Student: The target is a PAE0736-like N-terminal domain-containing protein from Thermoproteus: MAVILATTIGGKEAAIARDLCDCLYGQGDTAVVCEPISPGVFYAKFSDKSVLDRCLSMKYFKAMIKRVELYDGVSDSAPSQGYSRARRVGKYIFIKF

The starting antibody Fv is: VH: EVQLVESGGGLIQPGGSLRLSCAASGLTISRVDMSWVRQAPGKGLEWVSVIWTGGSTYYADSVKGRFTISRDNSKNTLYLQMNSLRAEDTAVYYCARYDNELDSWGQGTLVTVSS VL: DIQMTQSPSSLSASVGDRVTITCQASQDYFFGANWYQQKPGKAPKLLIYDADSLETGVPSRFSGSGSGTDFTFTISSLQPEDIATYYCQQSRLTLITFGQGTRLEIK

Computed backbone of the complex, before any changes:
Amino acid sequence: MAVILATTIGGKEAAIARDLCDCLYGQGDTAVVCEPISPGVFYAKFSDKSVLDRCLSMKYFKAMIKRVELYDGVSDSAPSQGYSRARRVGKYIFIKF
Amino acid sequence: EVQLVESGGGLIQPGGSLRLSCAASGLTISRVDMSWVRQAPGKGLEWVSVIWTGGSTYYADSVKGRFTISRDNSKNTLYLQMNSLRAEDTAVYYCARYDNELDSWGQGTLVTVSS
Amino acid sequence: DIQMTQSPSSLSASVGDRVTITCQASQDYFFGANWYQQKPGKAPKLLIYDADSLETGVPSRFSGSGSGTDFTFTISSLQPEDIATYYCQQSRLTLITFGQGTRLEIK
Repeated sequence: MAVILATTIGGKEAAIARDLCDCLYGQGDTAVVCEPISPGVFYAKFSDKSVLDRCLSMKYFKAMIKRVELYDGVSDSAPSQGYSRARRVGKYIFIKF
Repeated sequence: EVQLVESGGGLIQPGGSLRLSCAASGLTISRVDMSWVRQAPGKGLEWVSVIWTGGSTYYADSVKGRFTISRDNSKNTLYLQMNSLRAEDTAVYYCARYDNELDSWGQGTLVTVSS
Repeated sequence: DIQMTQSPSSLSASVGDRVTITCQASQDYFFGANWYQQKPGKAPKLLIYDADSLETGVPSRFSGSGSGTDFTFTISSLQPEDIATYYCQQSRLTLITFGQGTRLEIK
């Protein structure tokens, strides 16, 4: 499992997150979770980076998504295991192991 | 402290095969994506291959079909099997942690492909 | 196919100067550029990741910025130990691409 933290056009983060998970699911990634975090920001949990690459290459997502950062996990509490980096965004903590 | 130590470089003739090893400490190799990057003498950095935590592998076009990245989780070691070597494969080969921001690098091991 | 074009290819500056290196991606791939320093005979060292984030233990005179296809790396006040070749790099998940490098020398 991996996580992206995405920045979008403001006000559309919930719709874009849903659309991305629909794309990921339709491409065979059935364990996807996509959640808006704050204006212009959402995250997506997924299992297949090549599926994600195909989805992000679509004209719609190229127009709507501005920035993506890749992490290994996301939680709403401090990580209990070792990690190299962590970033808090809203109530979530994004980590690299 | 993360440490990556490459080994297995040397002189080989064109058409030969060589396996590089990258022994890791301070990280669990099965839990992170790992990359190989090479640098020809006097030249820039060139990405070679990545293995993702799920086992998927990807290769630069210049090595696809000839090189195979793998790992042995019980030995905490990354490998690069290099077959059908060519003169243009001559380089220092580095292993590095992750598939994007390569934040830990080994010291490199030199592969020279020459008659 | 990602192409990363660095400018300039080489650069000579004095101690204390502000140094700027640019990097342009052939397409927008959403990921911020990463920046590496490589001293002669050594492995590269990550300085900046995701366009503008400073790696742990890296001096604050180093910084990065940019988005889309245009990224900038800055040394605010050049020090003698900053002699190195600098590389930008971007990832498109299944493909990782480095710029050609910028060799920095002290006048």

Tutor: All structures and outcomes here come from computation, not from experiment.

Student: Numbering each chain sequentially, with target residues unprefixed, the first variant combines H:V32F, H:Y58H, H:E101A and L:L93R. What do the original residues touch, and what happens?

Tutor: H:Val32 rests on Phe97, H:Tyr58 grazes Ser50, H:Glu101 forms salt bridges with Arg85 and Lys96, and L:Leu93 lies against Lys49, Leu52 and Asp53. Predicted binding is far weaker, with no reliable pose, so the start remains our reference. Removing salt bridges and placing arginine beside Lys49 are plausible causes.

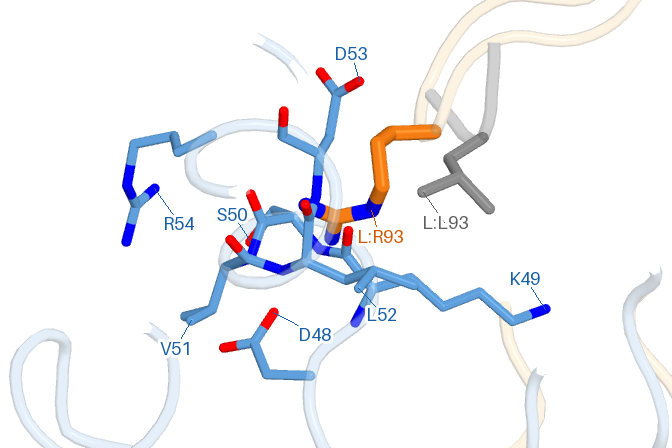
L:L93R overlaid on the reference pose near Lys49, Leu52 and Asp53, with the old side chain gray, the new orange and target residues blue. Throughout, dashed lines are the polar contacts of just the one model drawn; the discussion ignores those that don't recur across predictions.

Student: What about H:R97E, H:Y98N, H:D103N and L:F31Y?

Tutor: H:Arg97 brushes Ser84 and Phe97, H:Tyr98 hydrogen-bonds to both, H:Asp103 pairs with Arg85, and L:Phe31 contacts Val68. This variant scores far below the reference and cannot be confidently placed. Disrupting three CDR-H3 positions together may be responsible.

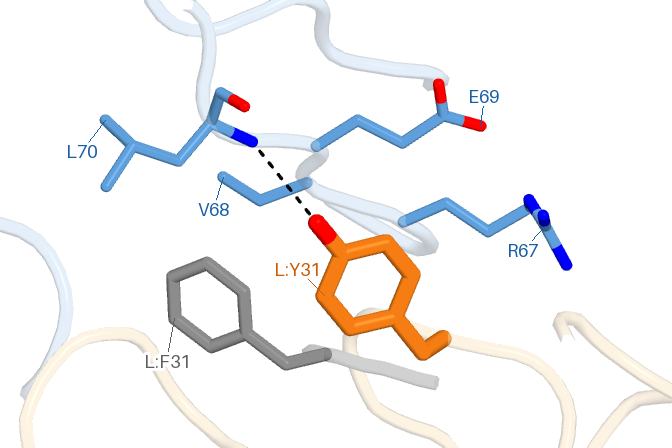
L:F31Y beside Arg67, Val68 and Glu69.

Student: And H:D99N, L:F30L, L:F31Y and L:R92T?

Tutor: H:Asp99 pairs with Lys49, and L:Arg92 with Asp53. L:Phe30 covers Leu56, Lys62, Ile65 and Val68, and L:Phe31 also meets Val68. The combination is expected to enhance affinity and becomes the reference.

L:Leu30 keeps the three hydrophobic partners and a backbone hydrogen bond to Val68, while L:Tyr31 stays on Val68. L:Thr92 hydrogen-bonds to Asp53, and the H:Asn99 backbone to Lys96. Elsewhere, H:Tyr98 loses its contacts, but H:Arg97 bonds to the Phe97 backbone, L:Gln27 bonds to Lys62, and L:Leu93 reaches Phe46. Smaller side chains may let the loops settle better, though no single mutation can take credit.

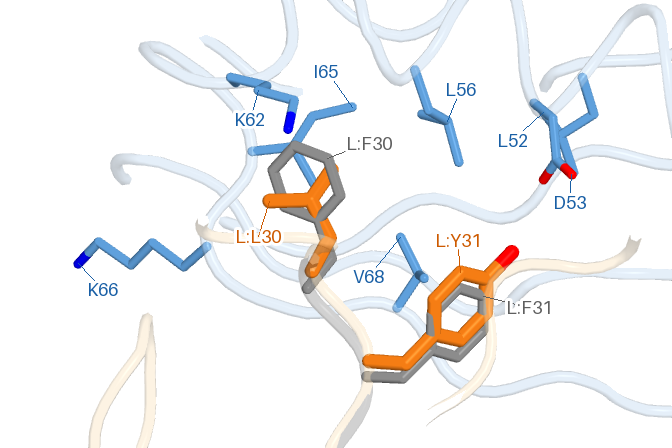
L:F30L and L:F31Y near Leu56, Ile65 and Val68.

Student: How do H:W52H, L:L30S, L:Y31F and L:L93I fare?

Tutor: H:Trp52 leans on Lys49, L:Leu30 and L:Tyr31 share Val68, and L:Leu93 nestles among Phe46, Lys49, Leu52, Asp53 and Leu70. Predicted binding is much weaker, without a dependable pose. Serine probably sacrifices hydrophobic contact, and isoleucine's branching may fit poorly.

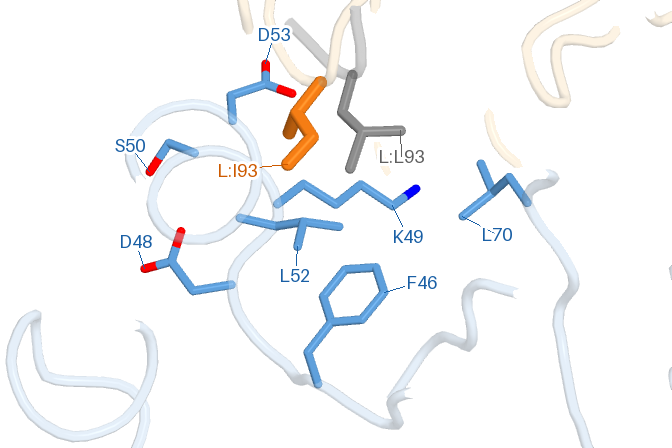
L:L93I overlaid on the reference pose near Phe46, Leu52 and Leu70.

Student: What follows from H:R97H, H:E101S, L:Y29E and L:Y31R?

Tutor: H:Arg97 bonds to Phe97, H:Glu101 bridges Arg85 and Lys96, L:Tyr29 lacks a steady partner, and L:Tyr31 contacts Val68. The variant scores below the reference. L:Glu29 gains a salt bridge to Lys62, but H:Ser101 offers only a hydrogen bond to Arg85, and H:His97 and L:Arg31 hardly reach their partners. These losses apparently outweigh the gain.

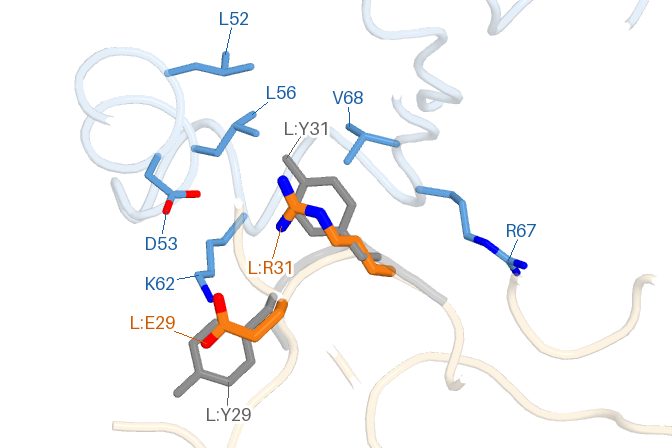
L:Y31R and L:Y29E near Lys62 and Val68.

Student: Suppose we take H:D33R, L:L30M, L:D50Y and L:L93F?

Tutor: H:Asp33 pairs with Lys49, L:Asp50 sits near the like-charged Glu69, and both leucines occupy their hydrophobic patches. This set is expected to reduce affinity. The antibody adopts a different pose, with H:Arg33 at Asp19 and Asp22, L:Met30 at Ile9 and Lys12, L:Tyr50 around Tyr60, and L:Phe93 at Arg18. Charge reversal beside Lys49 may disfavor the original site.

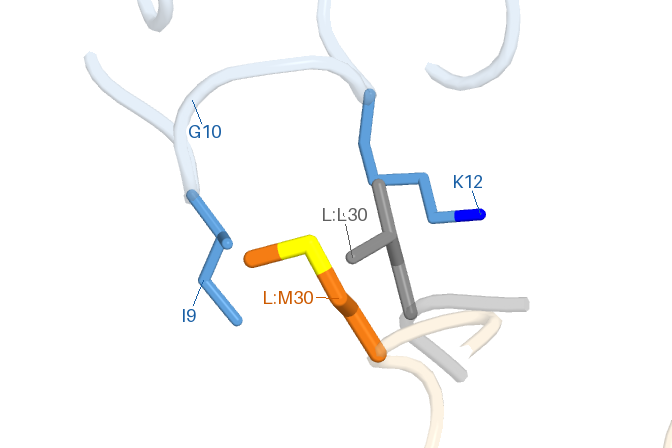
L:L30M near Ile9 and Lys12, with the reference overlaid on the variant's pose.

Student: What about H:W52F, H:Y58R, H:R97S and L:Y31D?

Tutor: The existing residues meet Lys49, Ser50 (faintly), Phe97 and Val68, respectively. The variant scores far below the reference, and its placement is uncertain. Aspartate likely suits hydrophobic Val68 poorly, and serine may be too short to reach Phe97.

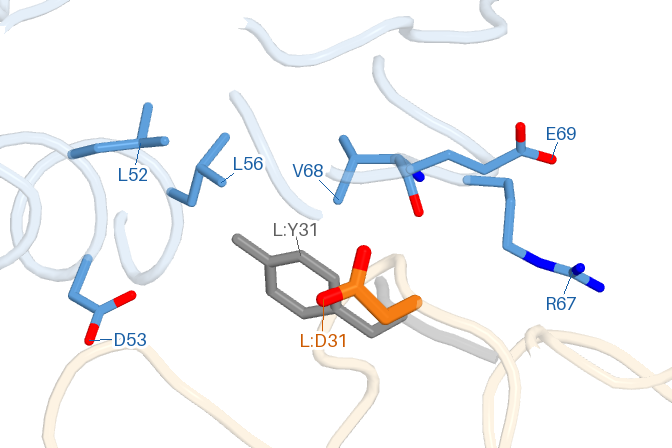
L:Y31D overlaid on the reference pose near Leu56 and Val68.

Student: And H:W52H, H:Y58N, L:Y31F and L:G32I?

Tutor: H:Trp52 contacts Lys49 and L:Tyr31 contacts Val68, while H:Tyr58 skims Ser50 and L:Gly32 skims Arg67. Predicted binding is weaker. H:His52 and L:Phe31 keep their partners, H:Asn58 has no steady one, and L:Ile32 presses on Arg67. L:Gln27 and L:Asp28 lose their hydrogen bonds to Lys62, so bulk replacing glycine may displace CDR-L1.

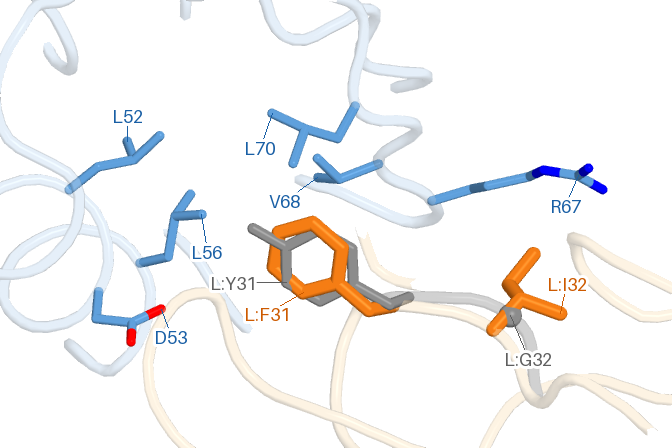
L:Y31F and L:G32I beside Arg67 and Val68.

Student: What does L:L30Q do alone?

Tutor: L:Leu30 sits against Leu56, Ile65 and Val68. The mutation is expected to reduce affinity. Glutamine keeps the backbone bond to Val68, touches Lys62 and hydrogen-bonds to the Phe61 backbone, but gives up the hydrophobic packing. A polar contact seems a poor substitute here.

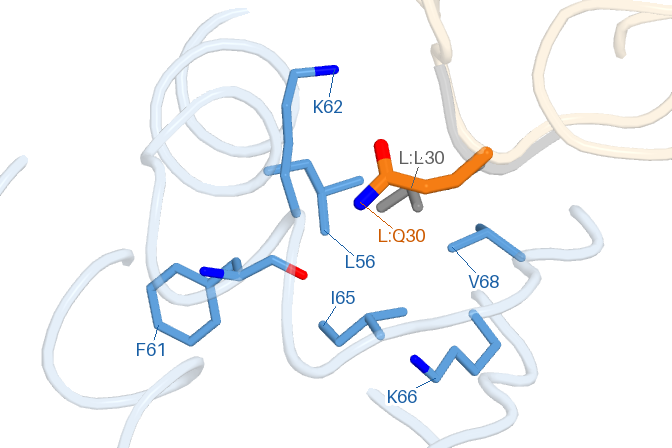
L:L30Q near Leu56, Phe61 and Lys62.

Student: And L:Y31L, replacing the ring that rests on Val68?

Tutor: It scores below the reference. Leucine still touches Val68, but the H:Asp103 salt bridge to Arg85 and the L:Asp28 bond to Lys62 disappear, despite gains elsewhere. An aromatic ring may seat the whole interface better.

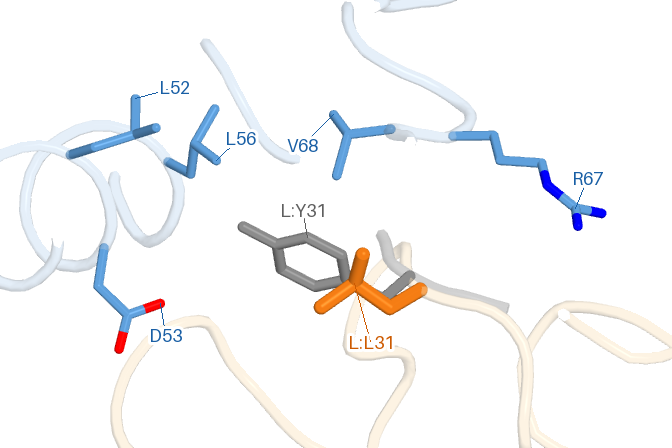
L:Y31L near Leu52, Leu56 and Val68.

Student: What if L:L30W replaces the leucine on Leu56, Ile65 and Val68?

Tutor: Predicted binding is far weaker. Tryptophan retains those partners and adds Lys62 and Arg67, while L:Asp28 loses its bond to Lys62. The large ring may crowd the loop, so touching more residues need not mean fitting better.

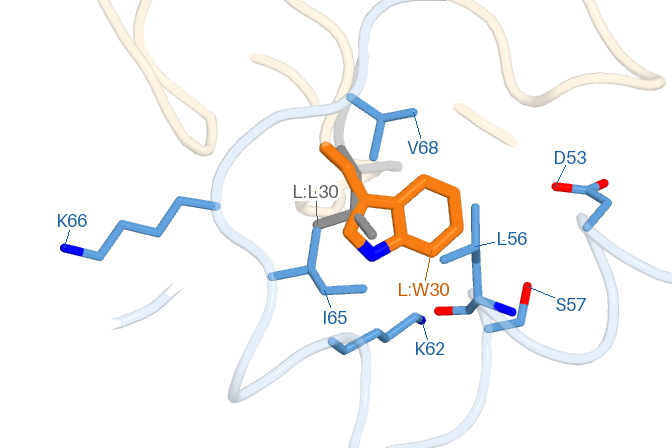
L:L30W among Leu56, Lys62, Ile65 and Val68.

Student: How about H:D103E, L:Y29H, L:D50E and L:E55D?

Tutor: H:Asp103 and L:Glu55 pair with Arg85, L:Tyr29 has no stable contact, and L:Asp50 neighbors Glu69. These mutations are expected to reduce affinity. Both Arg85 bridges survive and L:His29 stays free. L:Glu50, still near Glu69, gains a bridge to Lys96, and L:Asp52 gains one to Arg67. The contacts do not explain the decline.

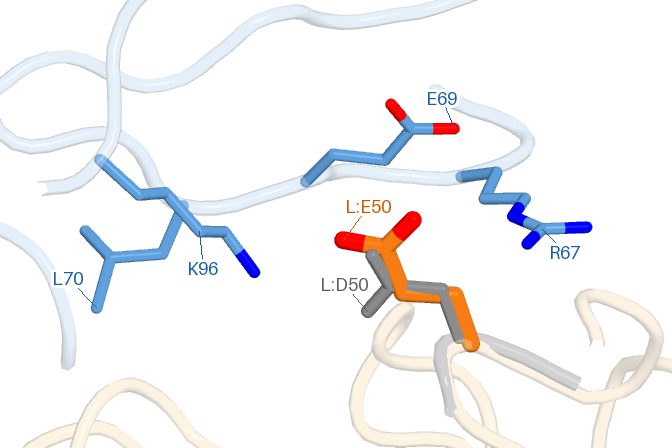
L:D50E near Arg67, Glu69 and Lys96.

Student: What about H:W52H alone, where tryptophan lies on Lys49?

Tutor: It scores above the reference and replaces it. Histidine still lies on Lys49, while L:Gln27 loses its bond to Lys62. A smaller, more polar ring may suit that lysine's surroundings, although the contacts show no clear reason.

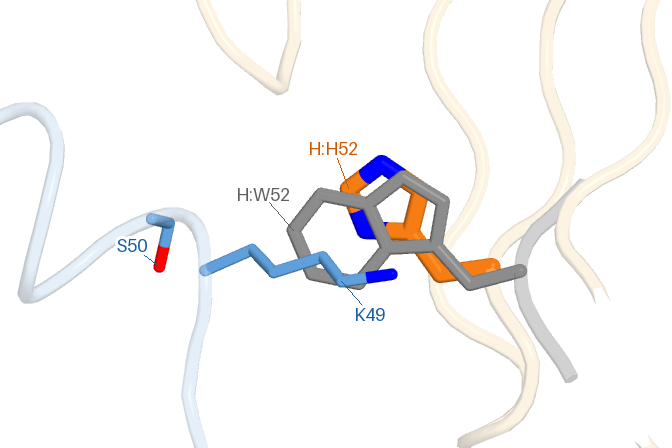
H:W52H beside Lys49 and Ser50.

Student: What comes of H:R31F, H:D33E, H:N100L and L:Y49W?

Tutor: H:Arg31 rests on Phe97, H:Asp33 pairs with Lys49, H:Asn100 meets Leu70, and framework L:Tyr49 lies against Arg85. Predicted binding is much weaker. H:Leu100 keeps Leu70 and L:Trp49 adds Lys96, but H:Phe31 disengages and H:Glu33 touches Lys49 without a salt bridge. L:Leu30 also loses Leu56, and L:Leu93 loses Phe46, suggesting that the hydrophobic anchors loosen.

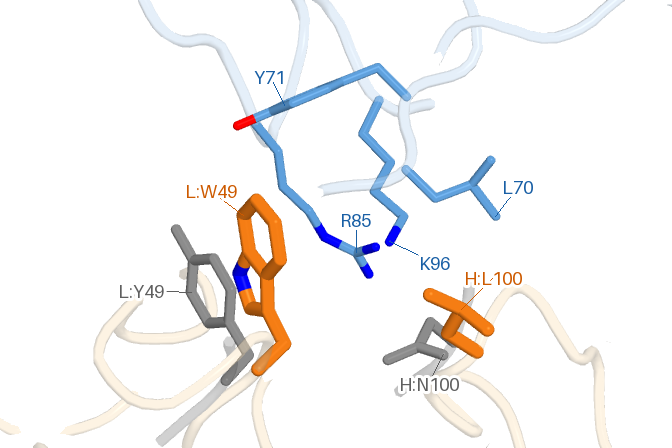
L:Y49W and H:N100L near Leu70, Arg85 and Lys96.

Student: And H:V32Y, H:H52W, H:N99Y and L:L93K?

Tutor: H:Val32 now has no steady partner, H:His52 contacts Lys49, H:Asn99 brushes Leu70, Asp72 and Lys96, and L:Leu93 fills the patch around Leu52. The variant scores far below the reference, with no trustworthy pose. Lysine in a hydrophobic site beside Lys49 is one likely cause.

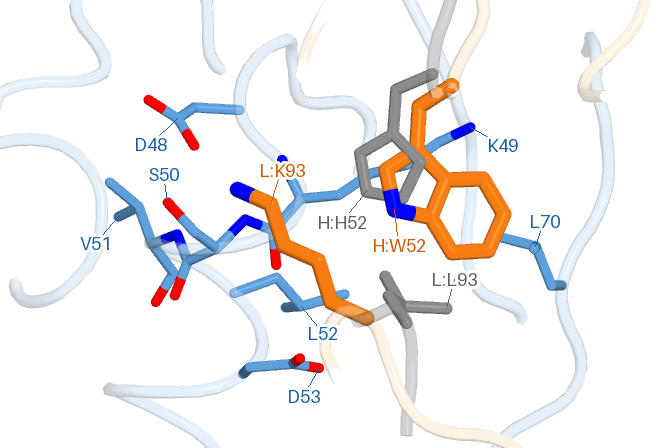
L:L93K and H:H52W overlaid on the reference pose near Lys49 and Leu52.

Student: What about H:E101R, L:Y29F, L:L30P and L:D50S?

Tutor: H:Glu101 bridges Arg85 and Lys96, L:Tyr29 grazes Lys62, and the backbones of L:Leu30 and L:Asp50 bond to Val68 and Arg67, respectively. This set is expected to reduce affinity sharply, and no convincing pose emerges. Arginine probably repels the basic residues, while proline may disrupt the backbone pairing.

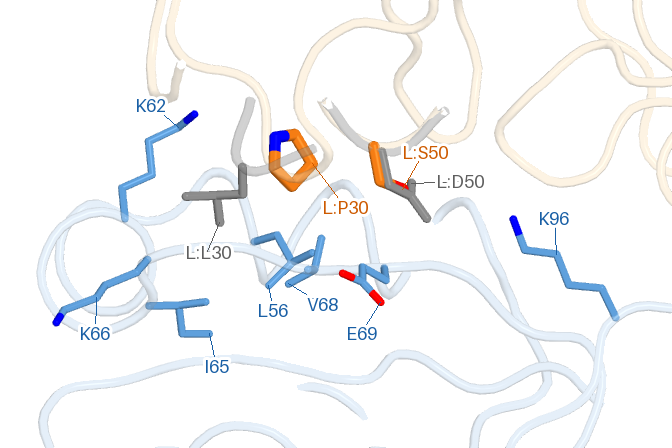
L:L30P and L:D50S overlaid on the reference pose near Val68 and Glu69.

Student: How do H:I29F, H:Y58N, L:Y31F and L:I96L fare?

Tutor: H:Ile29 and L:Ile96 make no lasting target contact, H:Tyr58 skims Ser50, and L:Tyr31 rests on Val68. Predicted binding is stronger, making this the reference. The replacements make essentially the same contacts, but L:Gln27 regains Lys62 and L:Thr94 reaches Lys49. The benefit may come indirectly from loop positioning and cannot be assigned to one mutation.

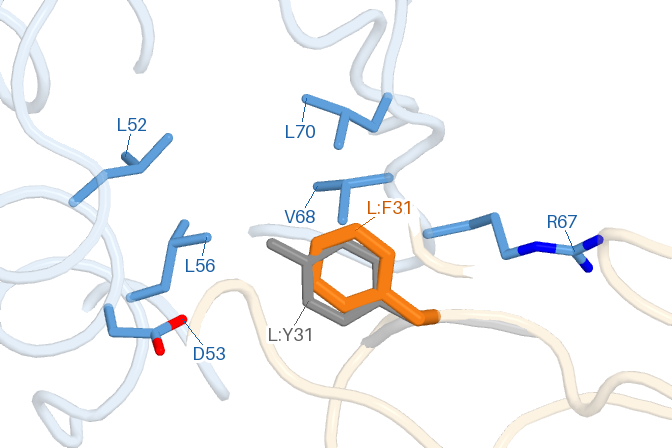
L:Y31F near Leu52, Val68 and Leu70.

Student: Which design is best overall?

Tutor: That one, which scores far above the start. It carries H:I29F, H:W52H, H:Y58N, H:D99N, L:F30L, L:R92T and L:I96L, with L:Phe31 restored: VH: EVQLVESGGGLIQPGGSLRLSCAASGLTFSRVDMSWVRQAPGKGLEWVSVIHTGGSTNYADSVKGRFTISRDNSKNTLYLQMNSLRAEDTAVYYCARYNNELDSWGQGTLVTVSS VL: DIQMTQSPSSLSASVGDRVTITCQASQDYLFGANWYQQKPGKAPKLLIYDADSLETGVPSRFSGSGSGTDFTFTISSLQPEDIATYYCQQSTLTLLTFGQGTRLEIK

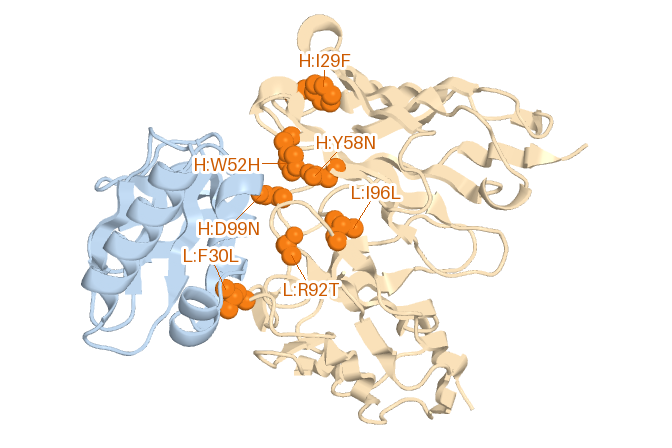
The final complex, with the target pale blue, the binder pale orange and side chains differing from the start as orange spheres.

Student: So what does this target want from a binder?

Tutor: The predictions favor well-sized hydrophobic anchors: L:Leu30 on Leu56, Ile65 and Val68, with its backbone paired to Val68; phenylalanine or tyrosine at L:31; and L:Leu93 against Leu52 and Leu70. Around them, they favor acids facing basic residues, with H:Asp33 at Lys49, H:Glu101 at Arg85 and Lys96, and L:Glu55 at Arg85. Histidine is preferred to tryptophan at H:52, while H:Arg97 and L:Thr92 supply hydrogen bonds to Phe97 and Asp53.

Single mutations argue against glutamine or tryptophan at L:30 and leucine at L:31. Combined mutations argue, less firmly, against charge at L:31 or L:93, bulk at L:32, and losing the acids at H:33 and H:101. Extra contacts alone do not ensure stronger predicted binding.